# Antibody Fv designs against a bacterial DUF1543 domain-containing protein

The starting design was an antibody Fv that sat against strands, loops and a helix of a bacterial DUF1543 domain-containing protein. All structures and binding effects described here were computed, not measured.

Target sequence: MKLYLVHCGYYDPEISQGIYEFHVNFMVAAENFEMARANVKEKPEFKTKRMHVDGAQELEAVDGYRIELNSDASLAGESRVTPLHHRDLAPKKPIPSTS

Starting design: VH: QVQLVQSGAEVKKPGSSVKVSCKASGGIFISPQFSWVRQAPGQGLEWMGWIHRDNDMTNYAQKFQGRVIITADESSNTAYMELNSLKSEDTAVYYCAKSMPSVMIGGQWPKFKFLAIWGQGTMVTVSS VL: DIVLTQTPLSLPVSLGDQASISCRSSQSIVDSDGNTLFHWYLQKPGQSPKLLIYKASNRFSGVPDRFSGSGSGTDFTLKISRVEAEDLGVYFCSQTDGMGQQTFGAGTKLELK

In silico complex, binder last:
Amino acid sequence: MKLYLVHCGYYDPEISQGIYEFHVNFMVAAENFEMARANVKEKPEFKTKRMHVDGAQELEAVDGYRIELNSDASLAGESRVTPLHHRDLAPKKPIPSTS
Amino acid sequence: QVQLVQSGAEVKKPGSSVKVSCKASGGIFISPQFSWVRQAPGQGLEWMGWIHRDNDMTNYAQKFQGRVIITADESSNTAYMELNSLKSEDTAVYYCAKSMPSVMIGGQWPKFKFLAIWGQGTMVTVSS
Amino acid sequence: DIVLTQTPLSLPVSLGDQASISCRSSQSIVDSDGNTLFHWYLQKPGQSPKLLIYKASNRFSGVPDRFSGSGSGTDFTLKISRVEAEDLGVYFCSQTDGMGQQTFGAGTKLELK
């Protein structure tokens, strides 16, 4: 089981008359690239937007750390992601003091 | 490392159809697009259309709209180009071609919308 | 529709000469990152076309550094600093739209005097 980043493209006919290509990245776990491609093709967004795969990477190791995937049945279902945001983005208006 | 091998030469009568195959082999097949380009004897290159194997989306040149059908078989990594209602001016070498897959460089995914890999060509002769 | 106009259509040279081929597009096309989708191909006698230059100025893998591309907007040039026998053939400029549709110029035949 390996970790893939799959780079996908699509066109939006309502923007630039479909000439401009848009891109989305998916993170998927699979045994090989063809299985990763199949997984991505089944995603609702991929089908709805009629996407295509433009590129892919297998993430073997990062900064000297090997990537290992361990199965956990309690995590089945949608991927769990924690978004991180810039803290220093200064608003044009005061931040509400109701904390 | 990816190679494109096309079907053999064909001789056809006017009004008939031809179907040329293009098989991709020799590597991981990431790039989804098969493009078809033809070249009449002594003439320049003429783009016919493409197919994306991932969604079967096609885009045809206006000149061939209604006469060309491009299909793909994902399981065999093969694309096909069918040209109907053949005329003598359709006598040409027909090429399949593919772009390079996008590879992340410096945190960006550069677009490679050029034809990097070409098949050997298939001569189609239309004569009465 | 995009029209690509190549000049000259025939370019007779002696080996060792500099060669310059021009291509003018009827309209400018760039990708979402602002990169020019303009390319050069060489077709040697009896062979399939081969990519030389992509995105106006980038040499494809294995292309000698005597080949250089330049230009932006609608005007593009391919230069060969010293023509060798293996450089003879027909040069095509090409422009790609955002959906991968290709337009080709009529070709420039580089041939011996």
């Amino acid at each position: 089981m390996k970790l893939y980043l799959v780079h996908c493209g699509y066109y939006d006919p309502e923007i630039s008359q479909g000439i401009y290509e848009f891109h989305v990245n998916f993170m998927v776990a699979a045994e090989n690239f063809e299985m990763a491609r199949a997984n991505v093709k089944e995603k609702p967004e991929f089908k709805t937007k009629r996407m295509h795969v433009d590129g892919a990477q297998e993430l073997e190791a990062v900064d000297g750390y090997r990537i290992e995937l361990n199965s956990d049945a309690s995590l089945a279902g949608e991927s769990r992601v924690t978004p991180l945001h810039h803290r220093d983005l200064a608003p044009k208006k005061p931040i509400p003091s109701t904390s | 490392q990816v190679q494109l091998v096309q079907s053999g030469a064909e001789v056809k009568k006017p009004g008939s159809s031809v179907k040329v195959s293009c098989k991709a082999s020799g590597g991981i097949f990431i790039s989804p697009q098969f493009s078809w380009v033809r070249q009449a004897p002594g003439q320049g290159l003429e783009w016919m259309g493409w197919i994306h194997r991932d969604n079967d989306m096609t885009n045809y040149a206006q000149k061939f709209q209604g006469r060309v059908i491009i299909t793909a078989d994902e399981s065999s990594n093969t694309a096909y180009m069918e040209l109907n209602s053949l005329k003598s001016e359709d006598t040409a070498v027909y090429y399949c071609a593919k772009s390079m897959p996008s590879v992340m460089i410096g945190g960006q995914w550069p677009k490679f919308k050029f034809l990097a890999i070409w098949g050997q060509g298939t001569m189609v002769t239309v004569s009465s | 529709d995009i029209v690509l106009t190549q000049t000259p259509l025939s370019l007779p040279v002696s080996l060792g000469d500099q060669a310059s081929i021009s291509c003018r597009s009827s309209q400018s096309i760039v990708d979402s990152d602002g990169n020019t989708l303009f390319h050069w191909y060489l077709q040697k006698p009896g062979q399939s076309p081969k990519l030389l230059i992509y995105k106006a100025s980038n040499r494809f893998s294995g292309v000698p550094d005597r080949f250089s591309g330049s230009g932006s907007g609608t005007d593009f040039t391919l230069k060969i600093s010293r023509v060798e026998a293996e450089d003879l053939g027909v040069y095509f400029c090409s422009q790609t739209d955002g959906m991968g549709q290709q337009t080709f110029g009529a070709g420039t035949k580089l041939e011996l005097k």

H: and L: mark the binder's heavy and light chains, numbered sequentially; unprefixed residues belong to the target. CDR-H1 lay against helical Phe33 and Arg37, while CDR-H2 contacted Arg37, Lys41 and Arg50 through Val53. CDR-H3 covered the strands around His7 and Gly55, and the light chain touched Tyr11, Gly18 and Tyr20. This design served as the first running best.

## Design 1

H:p.Ile30Leu/H:p.Asn55Arg/L:p.Ser32Lys made the modelled interaction much weaker, with no reliable pose. H:Ile30 had packed on Phe33 and Gly55, H:Asn55 had hydrogen-bonded to the Arg50 and Met51 backbone, and L:Ser32 had touched Tyr20. Arginine beside Arg50 may have been repelled, although no mutation was isolated.

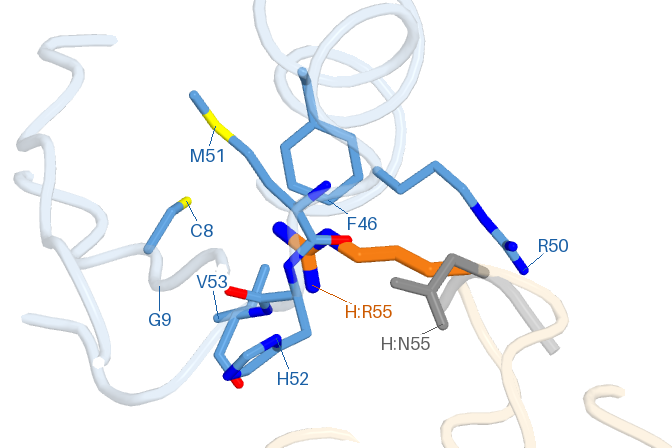
H:p.Asn55Arg overlaid on the earlier pose near Arg50 and Met51, with the old side chain gray, the new one orange and target residues blue. Throughout, dashed lines are the polar contacts of just the one model drawn; a bond that most other predictions lack is treated as absent in the text.

## Design 2

The modelled interaction weakened with H:p.Ser102Ala/H:p.Lys113Gln/L:p.Ser32Ala, and the binder's placement became uncertain. Glutamine could not preserve the H:Lys113 salt bridge to Glu21, a plausible cost. Alanine could in principle have kept the backbone bond from H:Ser102 to Asp54.

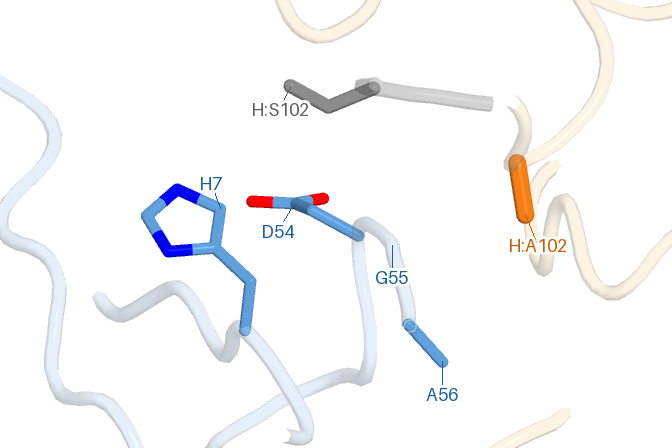
H:p.Ser102Ala overlaid on the earlier pose near Asp54 and Gly55.

## Design 3

H:p.Ser31Lys/H:p.Asp54Asn greatly weakened the modelled interaction and left no dependable pose. H:Asp54 had formed a salt bridge with Arg37, which H:Ser31 grazed. Removing an acid and adding a base beside that arginine probably spoiled the charge match.

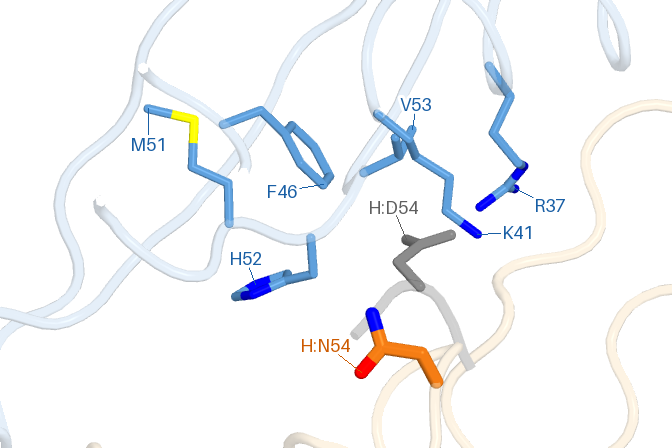
H:p.Asp54Asn overlaid on the earlier pose near Arg37, Lys41 and Val53.

## Design 4

H:p.His52Tyr strengthened the modelled interaction and became the running best. In CDR-H2, the histidine had packed against and hydrogen-bonded to target His52. Tyrosine kept the packing, shifted the hydrogen bond to Tyr11 and packed there too, suggesting that its longer aromatic side chain bridged both residues. L:Ile29 also gained contact with Ile19.

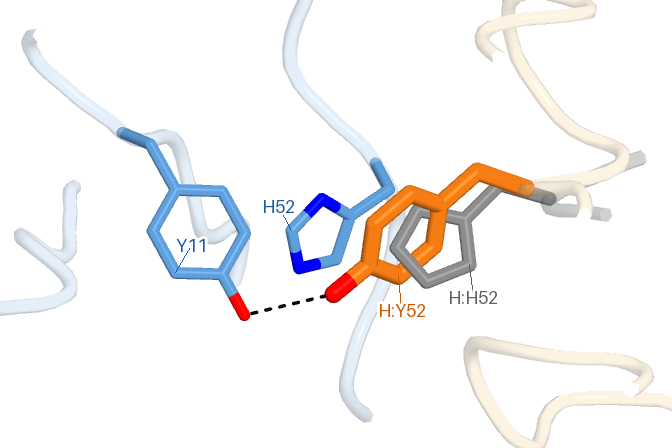
H:p.His52Tyr beside target Tyr11 and His52.

## Design 5

With H:p.Ile30Arg/H:p.Tyr52Arg, the modelled interaction became far weaker. No trustworthy pose emerged. Flexible, charged side chains probably substituted poorly for isoleucine against Phe33 and tyrosine against Tyr11 and target His52.

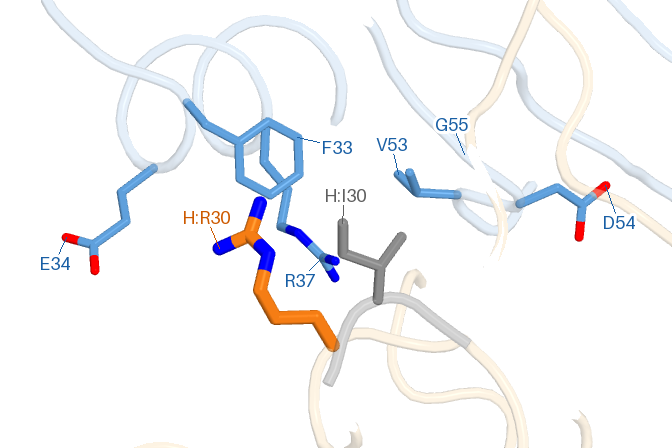
H:p.Ile30Arg overlaid on the earlier pose near Phe33 and Arg37.

## Design 6

H:p.Trp109Leu alone made the modelled interaction much weaker, leaving the pose unresolved. This CDR-H3 tryptophan had spanned Leu5, His7, Gly55, Ala56 and Gln57. Leucine, though hydrophobic, was probably too small to cover that patch, where glycine left room for a broad ring.

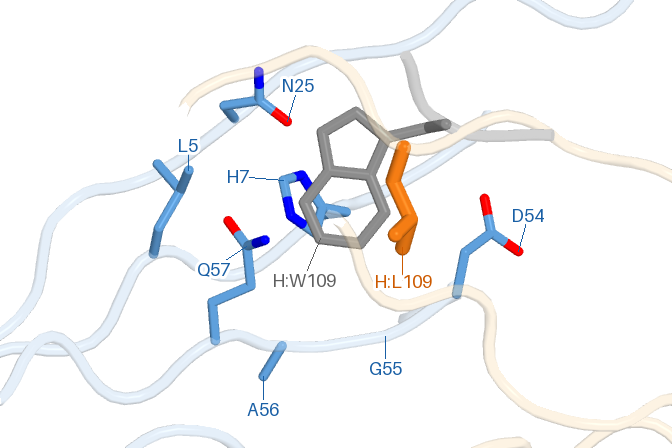
H:p.Trp109Leu with Leu5, His7, Gly55 and Gln57.

## Design 7

H:p.Tyr52Phe/H:p.Asn55Ile sharply weakened the modelled interaction, and no convincing pose remained. Phenylalanine lacked the hydroxyl for bonding to Tyr11, and isoleucine lacked the amide for bonding to the Arg50 and Met51 backbone. Either loss could have been responsible.

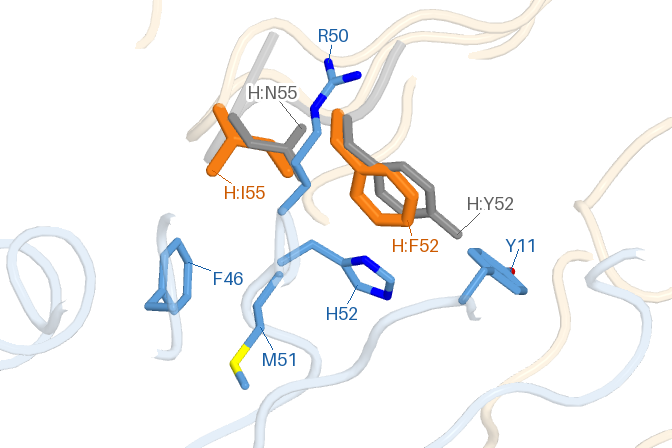
H:p.Tyr52Phe/H:p.Asn55Ile overlaid on the earlier pose near Tyr11, Arg50 and Met51.

## Design 8

A much weaker modelled interaction followed H:p.Phe29Asn/H:p.Trp109Leu/H:p.Lys111Glu, again without a reliable pose. H:Phe29 had made no persistent contact in the running best, and H:Lys111 had packed on His23. Because H:p.Trp109Leu alone had caused a large loss, this design revealed little about the other two mutations.

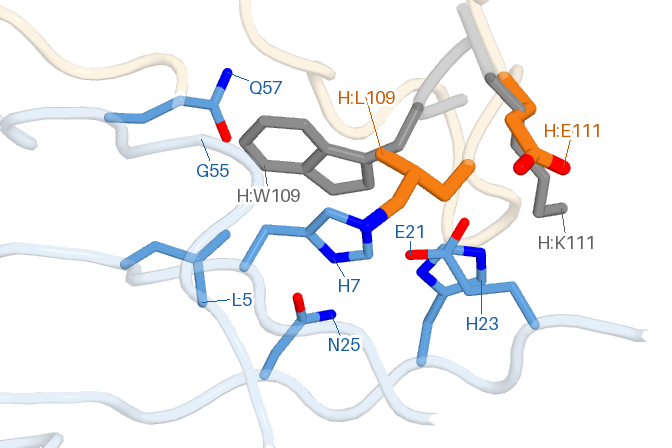
H:p.Trp109Leu/H:p.Lys111Glu with His7, Glu21 and His23.

## Design 9

L:p.Asp31Phe left the modelled interaction essentially unchanged and was not kept. In CDR-L1, the aspartate had only brushed Tyr20, and phenylalanine found no lasting partner. Elsewhere, H:Phe29 gained packing on Phe33, Val53 and Asp54, while H:Ile30 lost Phe33 and other contacts lapsed, perhaps offsetting the gain.

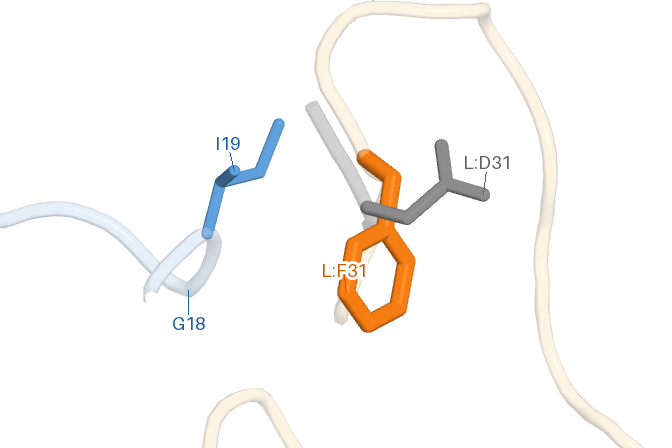
L:p.Asp31Phe near Gly18 and Ile19.

## Design 10

H:p.Ile30Leu/H:p.Met57Tyr gave a weaker modelled interaction. H:Leu30 lost isoleucine's contacts with Phe33 and Gly55, while H:Tyr57 packed on Tyr11 instead of Arg50. Isoleucine's branching may have fitted better than leucine's, but the two effects could not be separated.

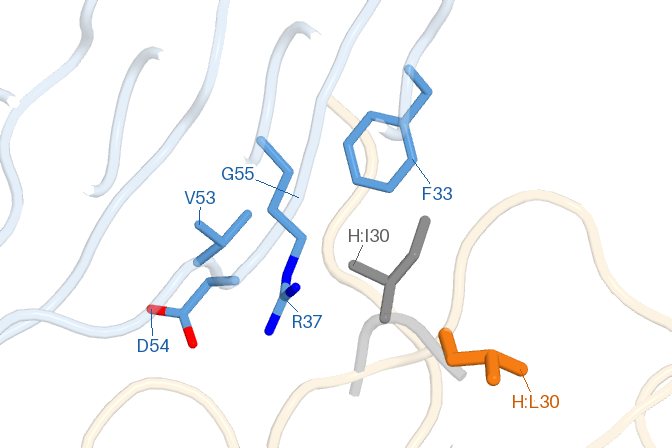
H:p.Ile30Leu near Phe33 and Gly55.

## Design 11

On its own, H:p.Ile30Arg weakened the modelled interaction. Arginine held neither Phe33 nor Gly55, and H:Tyr52 lost its packing on Tyr11. New contacts from H:Phe29 to Phe33 and H:Asn55 to Arg50 apparently did not compensate. The larger loss in design 5 suggested that H:Arg52 had carried an additional cost.

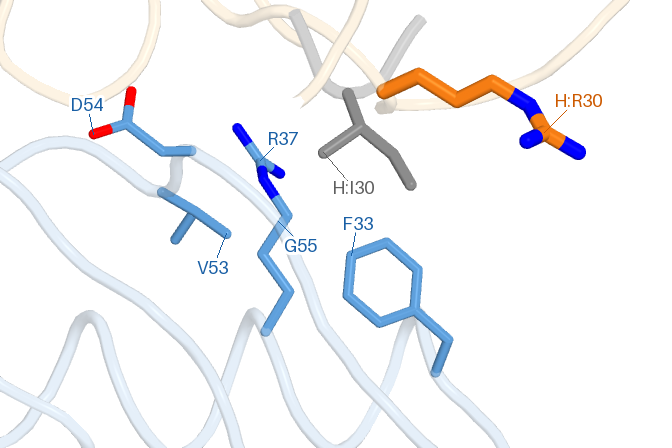
H:p.Ile30Arg near Phe33, Arg37 and Gly55.

## Design 12

The modelled interaction grew stronger with H:p.Pro32Ser/H:p.Lys111Glu/L:p.Gly100Asn, the new running best. Proline had packed on target His52; serine, which unlike proline has a backbone NH, formed a backbone hydrogen bond with Val53. In CDR-L3, L:Asn100 hydrogen-bonded to Tyr11 and Glu21, where glycine had merely grazed Tyr11. H:Glu111 only brushed Glu21 and His23, giving up lysine's packing on the latter. The new hydrogen bonds offered a plausible explanation, without singling out one mutation.

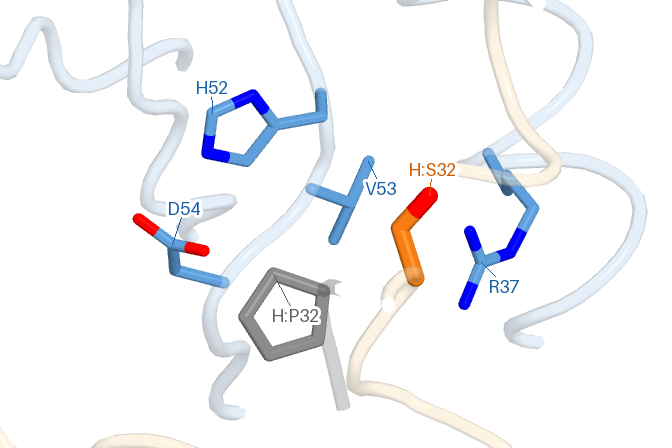
H:p.Pro32Ser beside target His52 and Val53.

## Design 13

H:p.Trp109Gln/L:p.Met99Lys weakened the modelled interaction. Tryptophan's strand packing and its hydrogen bond to Asn25 disappeared, as did methionine's packing on Tyr11, Gly18 and Ile19. Neither polar replacement kept a stable contact, consistent with both sites favoring nonpolar bulk.

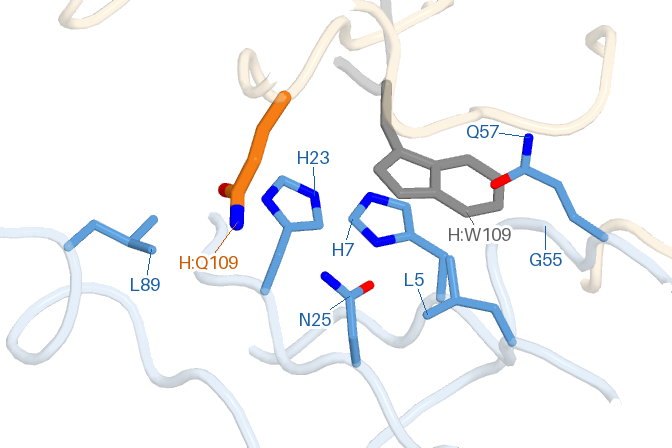
H:p.Trp109Gln with Leu5, His7, Asn25 and Gln57.

## Design 14

After H:p.Ser31Val/L:p.Asn100Ser, the modelled interaction was about the same, and the running best stood. Valine, like serine, only skimmed Arg37, Val53 and Asp54. L:Ser100 lost both asparagine hydrogen bonds, while H:Tyr52 gained one to target His52. The bonds from L:Asn100 therefore seemed dispensable or compensated.

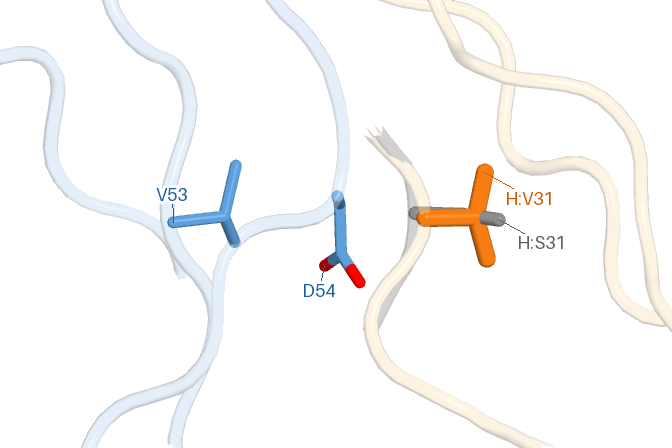
H:p.Ser31Val near Val53 and Asp54.

## Design 15

H:p.Phe29Asn/H:p.Pro110Glu made the modelled interaction much stronger and became the running best. Direct contacts did not explain this: H:Asn29 lost phenylalanine's backbone bond to Arg37 and only grazed Phe33 and Glu34, and neither H:Pro110 nor H:Glu110 held the target steadily. Salt bridges appeared elsewhere, from H:Arg53 to Glu34 and framework H:Glu74 to Arg37, so the mutations may have acted by repositioning the loops.

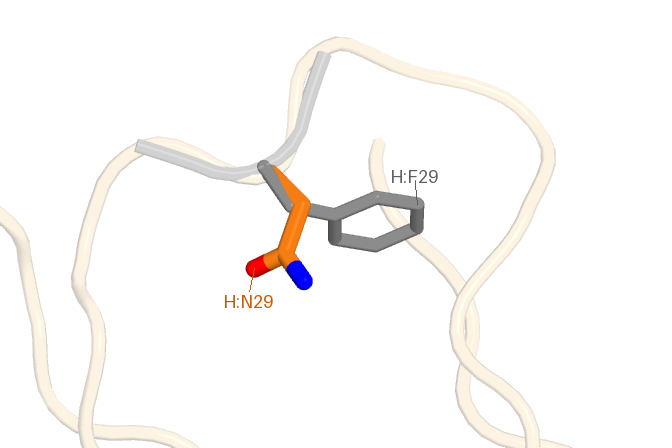
H:p.Phe29Asn, with no target residue close enough to be drawn.

## Design 16

With H:p.Trp109Tyr, the modelled interaction got weaker. Tyrosine packed on His7 and His23 and hydrogen-bonded to His23, but gave up Leu5, Asn25 and Gly55 through Gln57. H:Glu111 lost its contacts with His7, and H:Lys113 its salt bridge to Asp54, although H:Ser102 and H:Met104 gained hydrogen bonds. A single ring apparently could not match tryptophan's coverage.

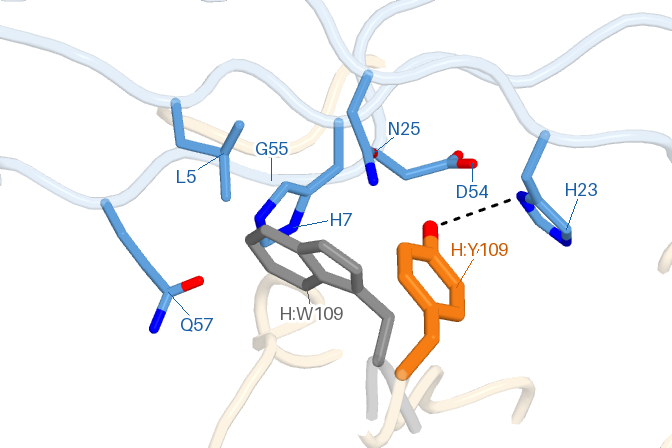
H:p.Trp109Tyr with Leu5, His7, His23 and Asn25.

## Design 17

H:p.Asn55Arg/H:p.Lys113Tyr left the modelled interaction far weaker and the pose undetermined. The pair removed the amide that bonded to the Arg50 and Met51 backbone and the charge that paired with Glu21 and Asp54. Either could have mattered, since neither position was ever changed alone.

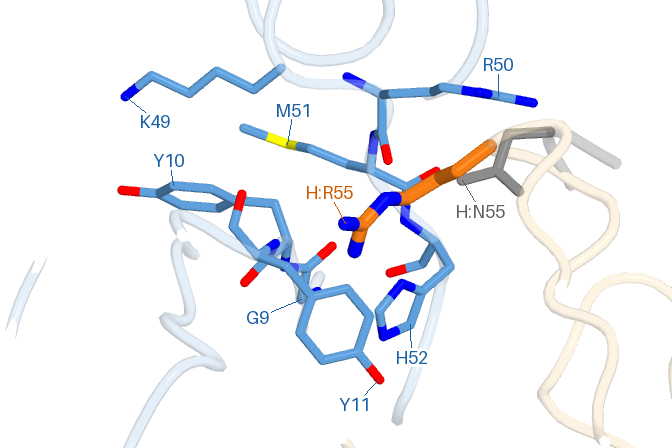
H:p.Asn55Arg overlaid on the earlier pose near Arg50, Met51 and target His52.

## The best design and what the target favored

Design 15 was best overall, with a confidently predicted interface and a much stronger modelled interaction than the start. It carried H:p.Phe29Asn/H:p.Pro32Ser/H:p.His52Tyr/H:p.Pro110Glu/H:p.Lys111Glu/L:p.Gly100Asn.

Final design: VH: QVQLVQSGAEVKKPGSSVKVSCKASGGINISSQFSWVRQAPGQGLEWMGWIYRDNDMTNYAQKFQGRVIITADESSNTAYMELNSLKSEDTAVYYCAKSMPSVMIGGQWEEFKFLAIWGQGTMVTVSS VL: DIVLTQTPLSLPVSLGDQASISCRSSQSIVDSDGNTLFHWYLQKPGQSPKLLIYKASNRFSGVPDRFSGSGSGTDFTLKISRVEAEDLGVYFCSQTDGMNQQTFGAGTKLELK

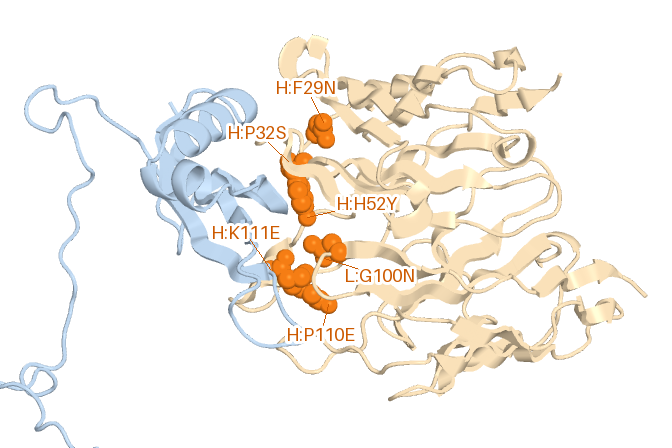
The whole final complex, with the target pale blue, the binder pale orange and side chains differing from the start as orange spheres.

Single mutations gave the clearest evidence. The predictions favored broad H:Trp109 over the strands from Leu5 to Gln57, hydrophobic H:Ile30 against Phe33 and Gly55, and aromatic, hydrogen-bonding H:Tyr52 between Tyr11 and target His52.

Combined mutations and final contacts supported acidic H:Asp54 and H:Glu74 near Arg37 and Lys41, basic H:Lys113 between Glu21 and Asp54, and nonpolar L:Met99 on Tyr11. They also favored backbone partners: H:Asn55 for Arg50 and Met51, and H:Ser32 for Val53. H:Asn29 and H:Glu110 were favored as a pair despite little direct contact.

The predictions argued against shrinking H:Trp109, removing paired charges or backbone-bonding side chains, and placing arginine at heavy-chain positions 30, 52 or 55, close to a target surface already bearing Arg37, Lys41 and Arg50.